A helical minibinder against the flagellar rod protein FlgC

An arginine, with its long aliphatic stem and charged tip, stands near one end of a largely helical binding site that mixes hydrophobic and polar side chains. The site belongs to a putative flagellar basal body rod protein, FlgC, from Gammaproteobacteria. All structures here are modelled, and each effect comes from a computed assessment of the interface, not from a measurement.

The target sequence: MAELDVRAVAQTGMAFERNRIEAASLNIARANVVSSTAAQVEPLFMAALSGEELQPGNVKLTGYMKSKAIYQPAHPLADKQGFIYMPDIDLAHEMVTLSSAKRAYEANIKVYNSYKEMSAKALEIGK

The starting binder: DKKKKEAEELEEELDELADQIITVLSEMDEVERAVRKHRKRKKKRGGDDDDDDDEDEEDMSEIFMELPEKLLELIDKAEDAFEELLEAQAQ

A model of the two together, with the target as the first chain:
Amino acid sequence: MAELDVRAVAQTGMAFERNRIEAASLNIARANVVSSTAAQVEPLFMAALSGEELQPGNVKLTGYMKSKAIYQPAHPLADKQGFIYMPDIDLAHEMVTLSSAKRAYEANIKVYNSYKEMSAKALEIGK
Amino acid sequence: DKKKKEAEELEEELDELADQIITVLSEMDEVERAVRKHRKRKKKRGGDDDDDDDEDEEDMSEIFMELPEKLLELIDKAEDAFEELLEAQAQ
């Protein structure tokens, strides 16, 4: 019978935090992209669980649309009404997400490595 | 004016670091896929041997640790660049 494995839980947590890191990074890379229509604004991303259980297969990047219109009639990409369109991103929020996900990811690596070390010591004692 | 150019450079640096983070994540994903595909080929070709199923799991864990370390370093650099950006903007 497979028991709850601390290493498997840590690997699942690493996968979730990797997706959070990826989503934040994609959004940061898009923060200053201007479009001439709201429909052309590229989607933003977030990490999501597709179920109630934390498993690697349940962790996904989910795209969503969030845009803002800014009145700048002199801008080269302004539409006929004088508006430009950008992703509605808070750079500070994305950086907080990135830092938080980094710390959680690092903690999962430490848990994984600590469990591996304890298992190796247990085998040694059995001699 | 110097501070405005410095902030613009830092914003470009953040953009580049974000792209590098995305690239490293893609490399981690490619390595995981390649190892899984190699394991599948081994099982199909080595049909004589039914119970050699867990040896590659340990190797995967050890091989992948170099990429996670690179990822963490890039995030540290992004954090530092963002802190500098905030200082440049606050004057």

The arginine is the target's Arg18. On the binder's first helix, Leu25 and Met28 lie against it and Glu32 forms a salt bridge with it, while Ala18, Ile21 and Ile22 gather around the target's Ser25. On the second helix, Pro68, Leu71, Leu72, Ile75 and Phe82 cover a strip running from the target's Tyr105 to Leu91, and Asp76 and Glu79 pair with the target's Lys102. Each variant is made from the template, the best design so far, and compared with it.

The first variant combines D29V, E32V and L72S, and predicted affinity falls sharply. The model can no longer place the binder with confidence. In the template, Asp29 grazes the target's Arg18, Glu32 pairs with it, and Leu72 rests against the target's Lys102 and Tyr105. Removing two carboxylates beside an arginine is plausibly costly, but the three mutations cannot be separated here.

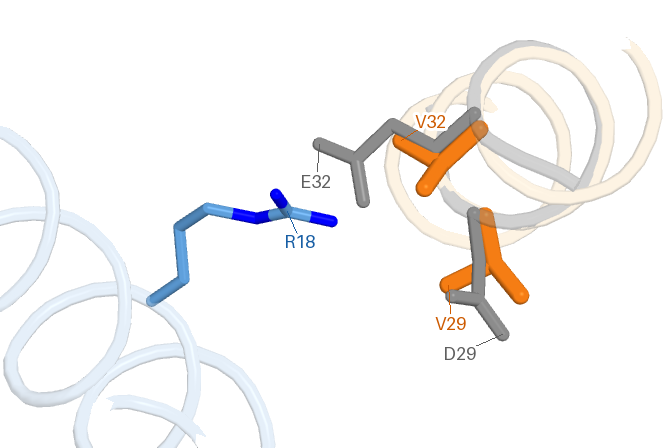
E32V and D29V beside the target's Arg18, with the variant laid onto the earlier pose, old side chains in gray, new ones in orange and target residues in blue. The close-ups each come from a single predicted structure, whose polar contacts are dashed; the text counts only contacts that most of the models share.

With I21Y and L25M, predicted affinity also falls a long way, and the binding geometry is again uncertain. The binder's Ile21 normally sits against the target's Ser25, and its Leu25 against the target's Arg18, Ile21 and Glu22. A tyrosine may be too bulky where the helices approach so closely, though the methionine could share the blame.

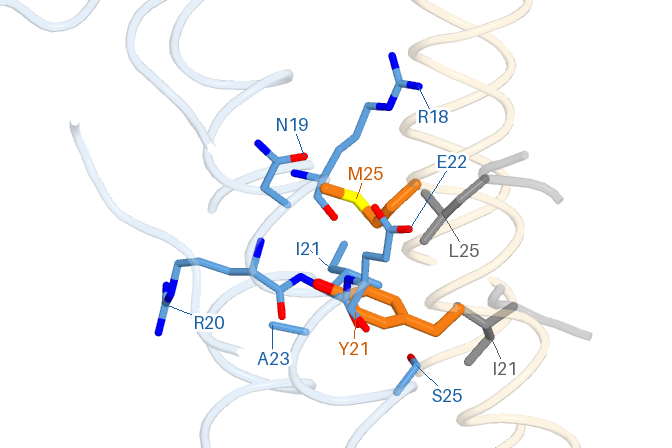
L25M and I21Y laid onto the earlier pose, near the target's Arg18, Ile21, Glu22 and Ser25.

I21S on its own makes predicted affinity fall, and it yields no reliable docking arrangement. Serine offers little of the nonpolar surface that isoleucine presents to the target's Ser25. Taken with the tyrosine variant, this suggests that the position suits a medium-sized hydrophobic side chain. The starting design remains the template.

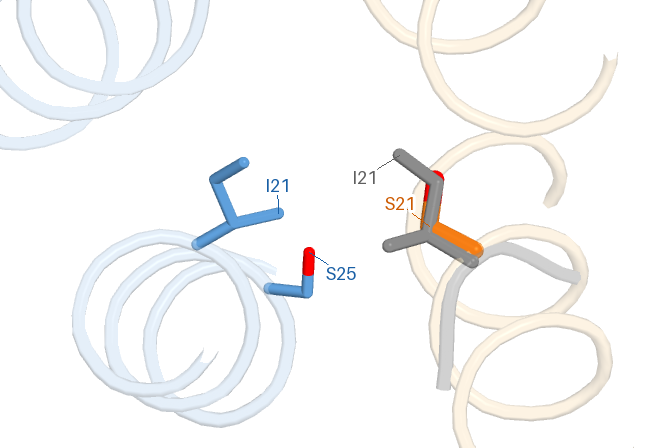
I21S with the target's Ile21 and Ser25.

E62A leaves predicted affinity essentially unchanged. Neither glutamate nor alanine at this second-helix position keeps a contact with the target. Elsewhere, the binder's Leu71 loses touch with Tyr105 and its Glu79 lies less closely against Lys102, at no apparent cost.

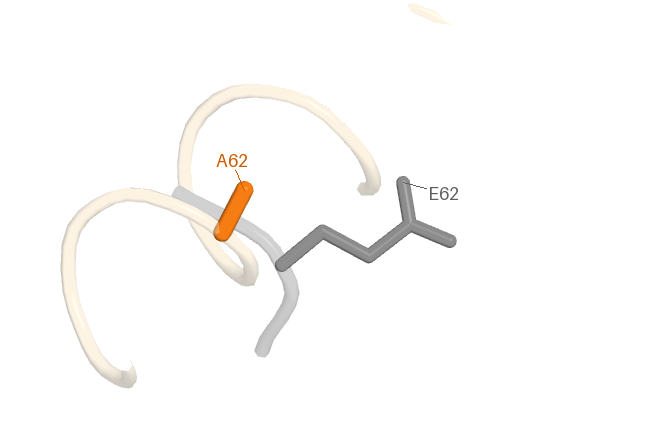
E62A, with the old binder laid onto the new pose and no target residue near enough to draw.

Next come H38T and F64Q, and predicted affinity rises substantially. Neither position, one on each helix, has a lasting contact with the target before or after. The one addition is that the binder's Met65 now meets the target's Ile109. Replacing the neighboring phenylalanine might let the second helix settle differently, but the contacts do not account for so large a gain or say which mutation matters. Both enter the template.

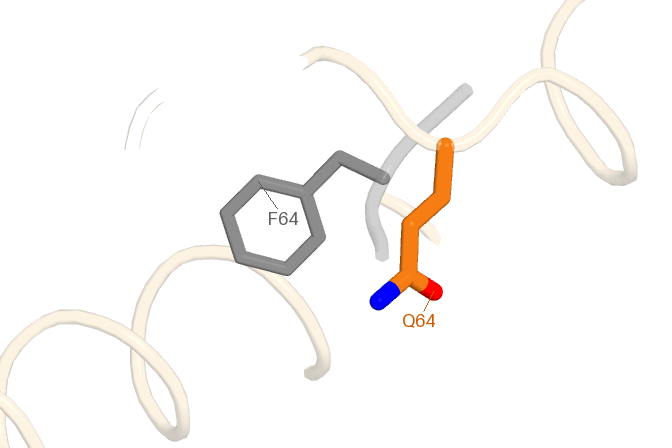
F64Q, with no target residue close enough to be shown.

When E32L and E62D are added, predicted affinity falls steeply. Leu32 cannot make the salt bridge to the target's Arg18, and the binder's Met28 also comes away from that arginine, although Leu25 gains a backbone hydrogen bond to it. Asp62 gives up only a marginal contact that Glu62 has with the target's Lys116 in this template. Since alanine was tolerated at position 62 earlier, the lost charge pair is the likelier cause.

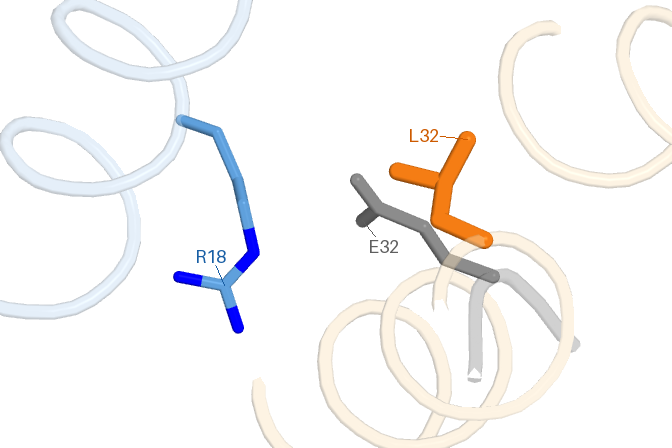
E32L next to the target's Arg18.

Predicted affinity rises with the single mutation S61W. The binder's Ser61 only brushes the target's Tyr112, whereas the tryptophan lies against Arg7, Tyr112, Tyr115 and Lys116 and makes a backbone hydrogen bond to Tyr112. An indole suits tyrosine rings and the long stems of basic residues, so it probably helps by covering surface that serine cannot reach. Trp61 joins the template.

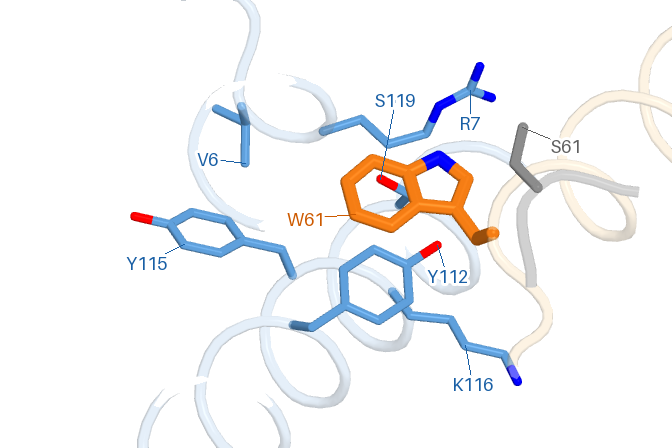
S61W among the target's Arg7, Tyr112, Tyr115 and Lys116.

For the combination of R39E, D54K and L72S, predicted affinity falls. Binder positions 39 and 54 stay clear of the target in both forms. Leu72 lies against the target's Lys102 and Glu106 in the template, but serine hardly reaches them, and the binder's Glu79 loses its salt bridge to Lys102. The visible damage is thus around that lysine, although the two charge reversals could contribute. The template is kept.

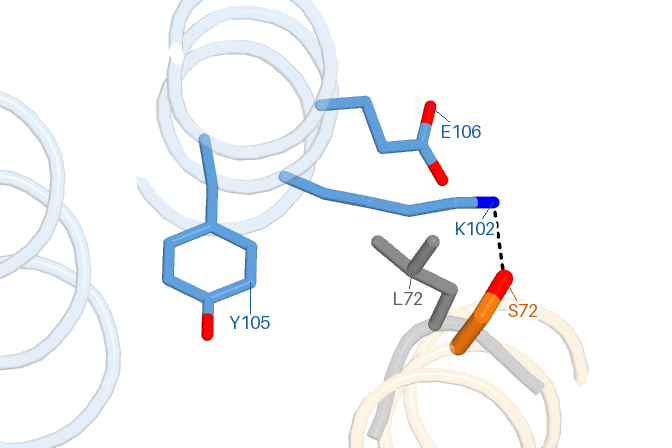
L72S facing the target's Lys102, Tyr105 and Glu106.

L72S is then combined with D15K and P68N, and predicted affinity rises. Lys15 settles against the target's Ala29, which the aspartate only skimmed. Asn68 keeps the proline's contact with the target's Tyr105 and adds Ile109, and removing a proline may also let the helix adopt a more regular shape. Farther along, the binder's Glu57 and Glu58 form salt bridges with the target's Arg7 and Lys116, and Trp61 reaches the target's Met14.

There are losses too: Ser72 again makes only faint contact, the Glu79 salt bridge goes, and the binder's Leu14 leaves the target's Ile28 and Leu91. Leucine at position 72 is evidently dispensable in this setting, but no single mutation can be credited with the gain. All three are carried into the template.

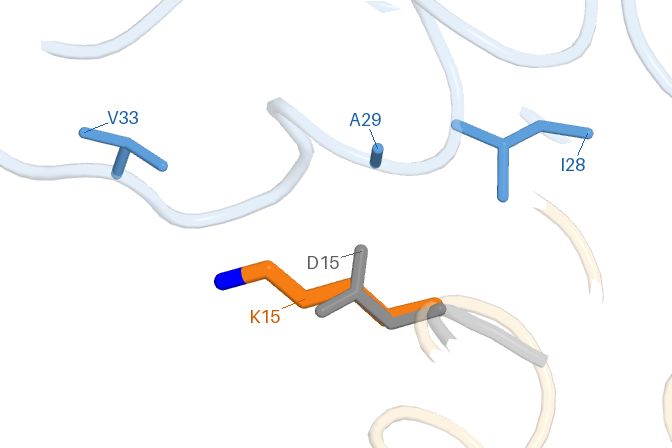
D15K near the target's Ile28, Ala29 and Val33.

E11Q makes no appreciable difference to predicted affinity. The binder's Glu11 hydrogen bonds to Asn32 in a target loop, and glutamine keeps only a glancing contact. The salt bridges from the binder's Glu57 and Asp76 disappear, while its Asn68 and Leu71 engage Lys102 and its Glu79 meets Met95. These exchanges may balance, or the hydrogen bond at the rim may simply be worth little.

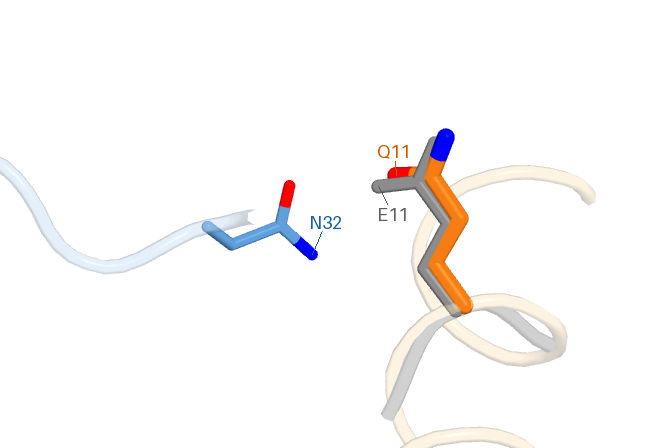
E11Q beside the target's Asn32.

Predicted affinity also holds steady with M65D. Aspartate abandons the methionine's contact with the target's Ile109, Trp61 loses Met14 and Ile109, and the Glu58 salt bridge opens. At the other end, the binder's Leu14 picks up the target's Ile28, Leu91 and Met95, perhaps compensating. The Met65 contact, which appeared alongside a large gain, is not essential in this template.

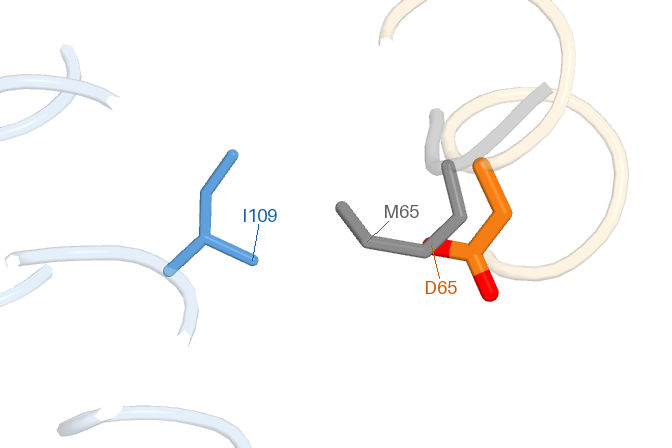
M65D and the target's Ile109.

Tried alone, D54K leaves predicted affinity about where it was. Neither side chain engages the target, so the charge here seems to matter little. The binder's Leu14 again meets Ile28, Leu91 and Met95, which suggests that these contacts come and go with small shifts in the model.

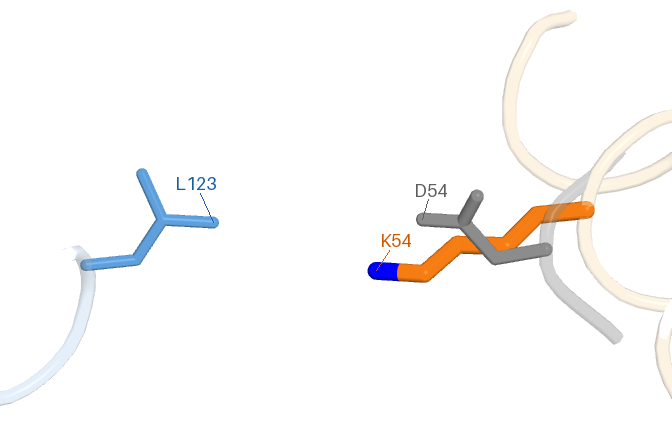
D54K with the target's Leu123.

Together, L25A, E58K and F82Y produce no clear change in predicted affinity. The binder's Ala25 still touches Arg18 but no longer reaches the target's Ile21 and Glu22. Lys58 cannot pair with the target's Lys116, while Tyr82 covers Leu91, Ala92 and Met95 just as phenylalanine does. Trp61 lets go of the target's Asn113, and the binder's Leu14 and Glu32 gain contacts, the latter with Pro56. All three mutations appear tolerable, though opposing effects could be cancelling.

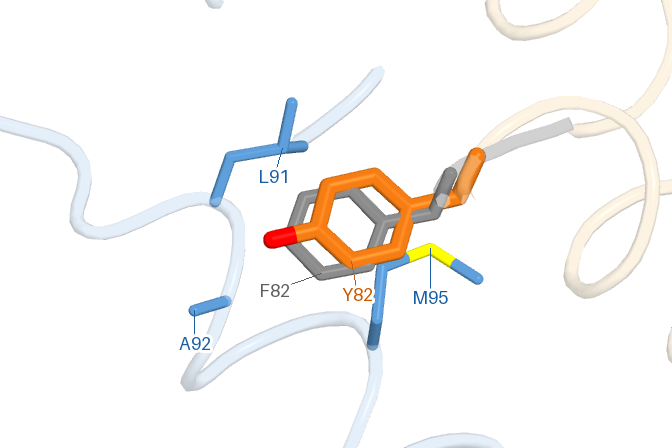
F82Y against the target's Leu91, Ala92 and Met95.

R33K is neutral for predicted affinity. It exchanges one basic side chain for another at a first-helix position that does not engage the target. The salt bridge between the binder's Glu57 and the target's Arg7 drops out without an evident penalty.

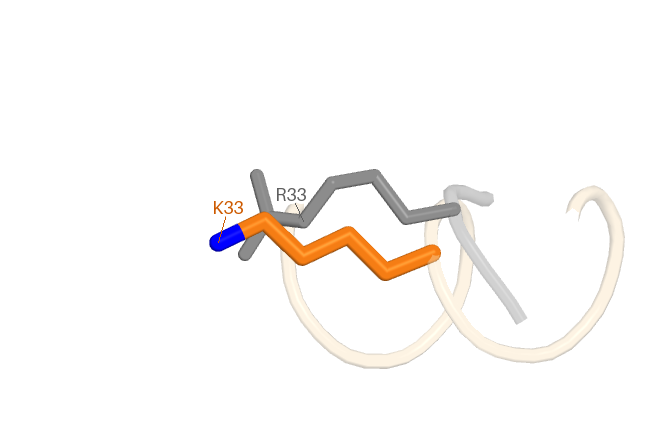
R33K, with no target residue within drawing distance.

With R39E alone, predicted affinity stays level. The arginine makes no persistent contact, but the glutamate lies against the target's Arg7, forms a salt bridge with it and hydrogen bonds to the target's Gln11. The binder's Arg36 also reaches the target's Pro56. Exposed polar pairs must compete with water, which may be why these bring no gain.

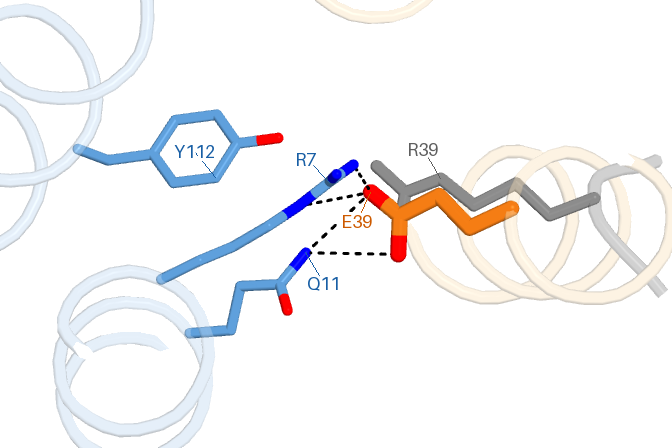
R39E near the target's Arg7, Gln11 and Tyr112, with the old binder laid onto the new pose.

R39M likewise has no real effect on predicted affinity. Methionine, like arginine, stays off the target. Positive, negative and nonpolar side chains all fare alike at this binder position in the present template.

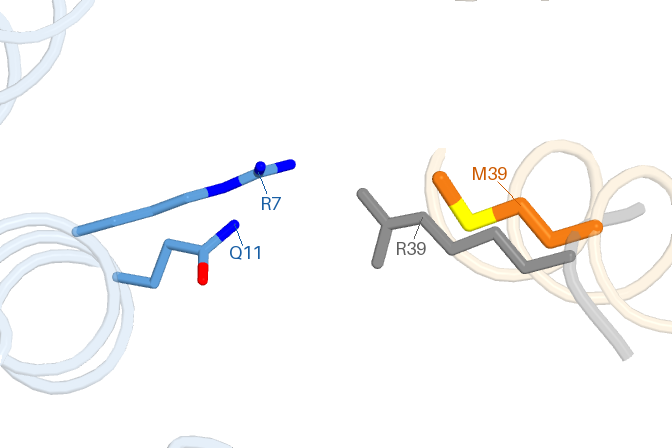
R39M with the target's Arg7 and Gln11.

Pairing E11Q with M28I leaves predicted affinity much the same. Gln11 again loses the hydrogen bond to the target's Asn32, while the binder's Ile28 takes over the methionine's contact with Arg18, so either nonpolar side chain seems adequate there. The binder's Asn68 hydrogen bonds to Tyr105, Leu71 meets the same ring and Glu79 touches Met95, while Trp61 leaves Ile109. The template is unchanged.

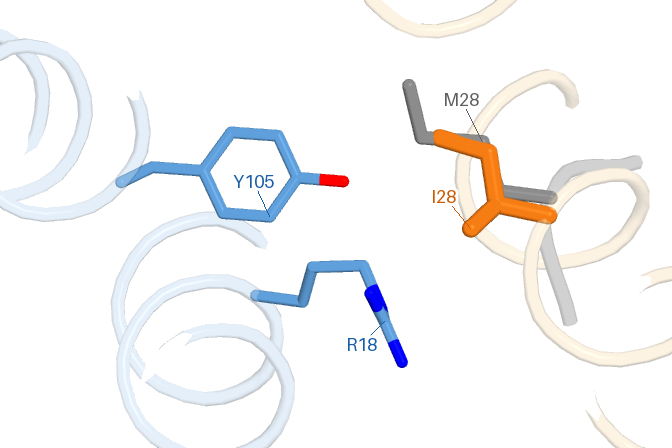
M28I with the target's Arg18 and Tyr105.

The best design overall carries D15K, H38T, S61W, F64Q, P68N and L72S. Its interface is modelled with confidence, and its predicted affinity is far above that of the starting binder.

Its sequence: DKKKKEAEELEEELKELADQIITVLSEMDEVERAVRKTRKRKKKRGGDDDDDDDEDEEDMWEIQMELNEKLSELIDKAEDAFEELLEAQAQ

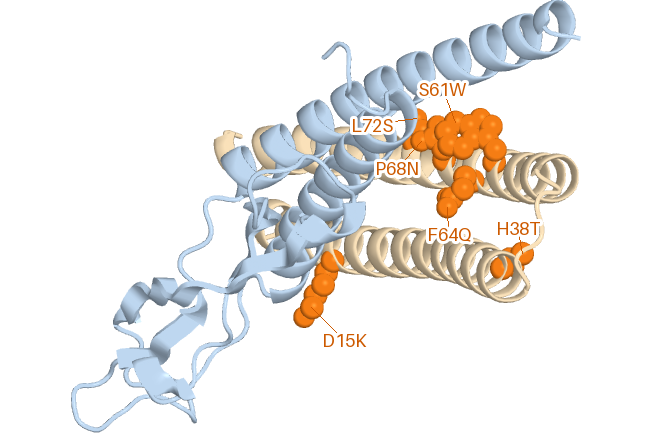
The final complex, with the target in pale blue, the binder in pale orange and the side chains that differ from the start as orange spheres.

The predictions favor a binder that keeps an acid at position 32 to pair with the target's Arg18, with nonpolar side chains at 25 and 28 alongside. Both variants that make position 32 hydrophobic do much worse, though each carries other mutations. Binder position 21 is best left as isoleucine against the target's Ser25; avoid serine there, and be wary of tyrosine. The clearest gain from one mutation is a large aromatic residue at position 61, where tryptophan ends up against the target's Met14, Ile109, Tyr112 and Asn113.

The favored design also retains an aromatic ring at position 82 over the target's Leu91, Ala92 and Met95, along with Ile22, Ile75 and Asp76, which are never varied. Thr38 with Gln64, and Lys15 with Asn68 and Ser72, are supported only as sets, and Ser72 fares poorly in other combinations. Adjusting peripheral charges at binder positions 11, 39 and 54 brings little predicted benefit, even when it creates a new salt bridge.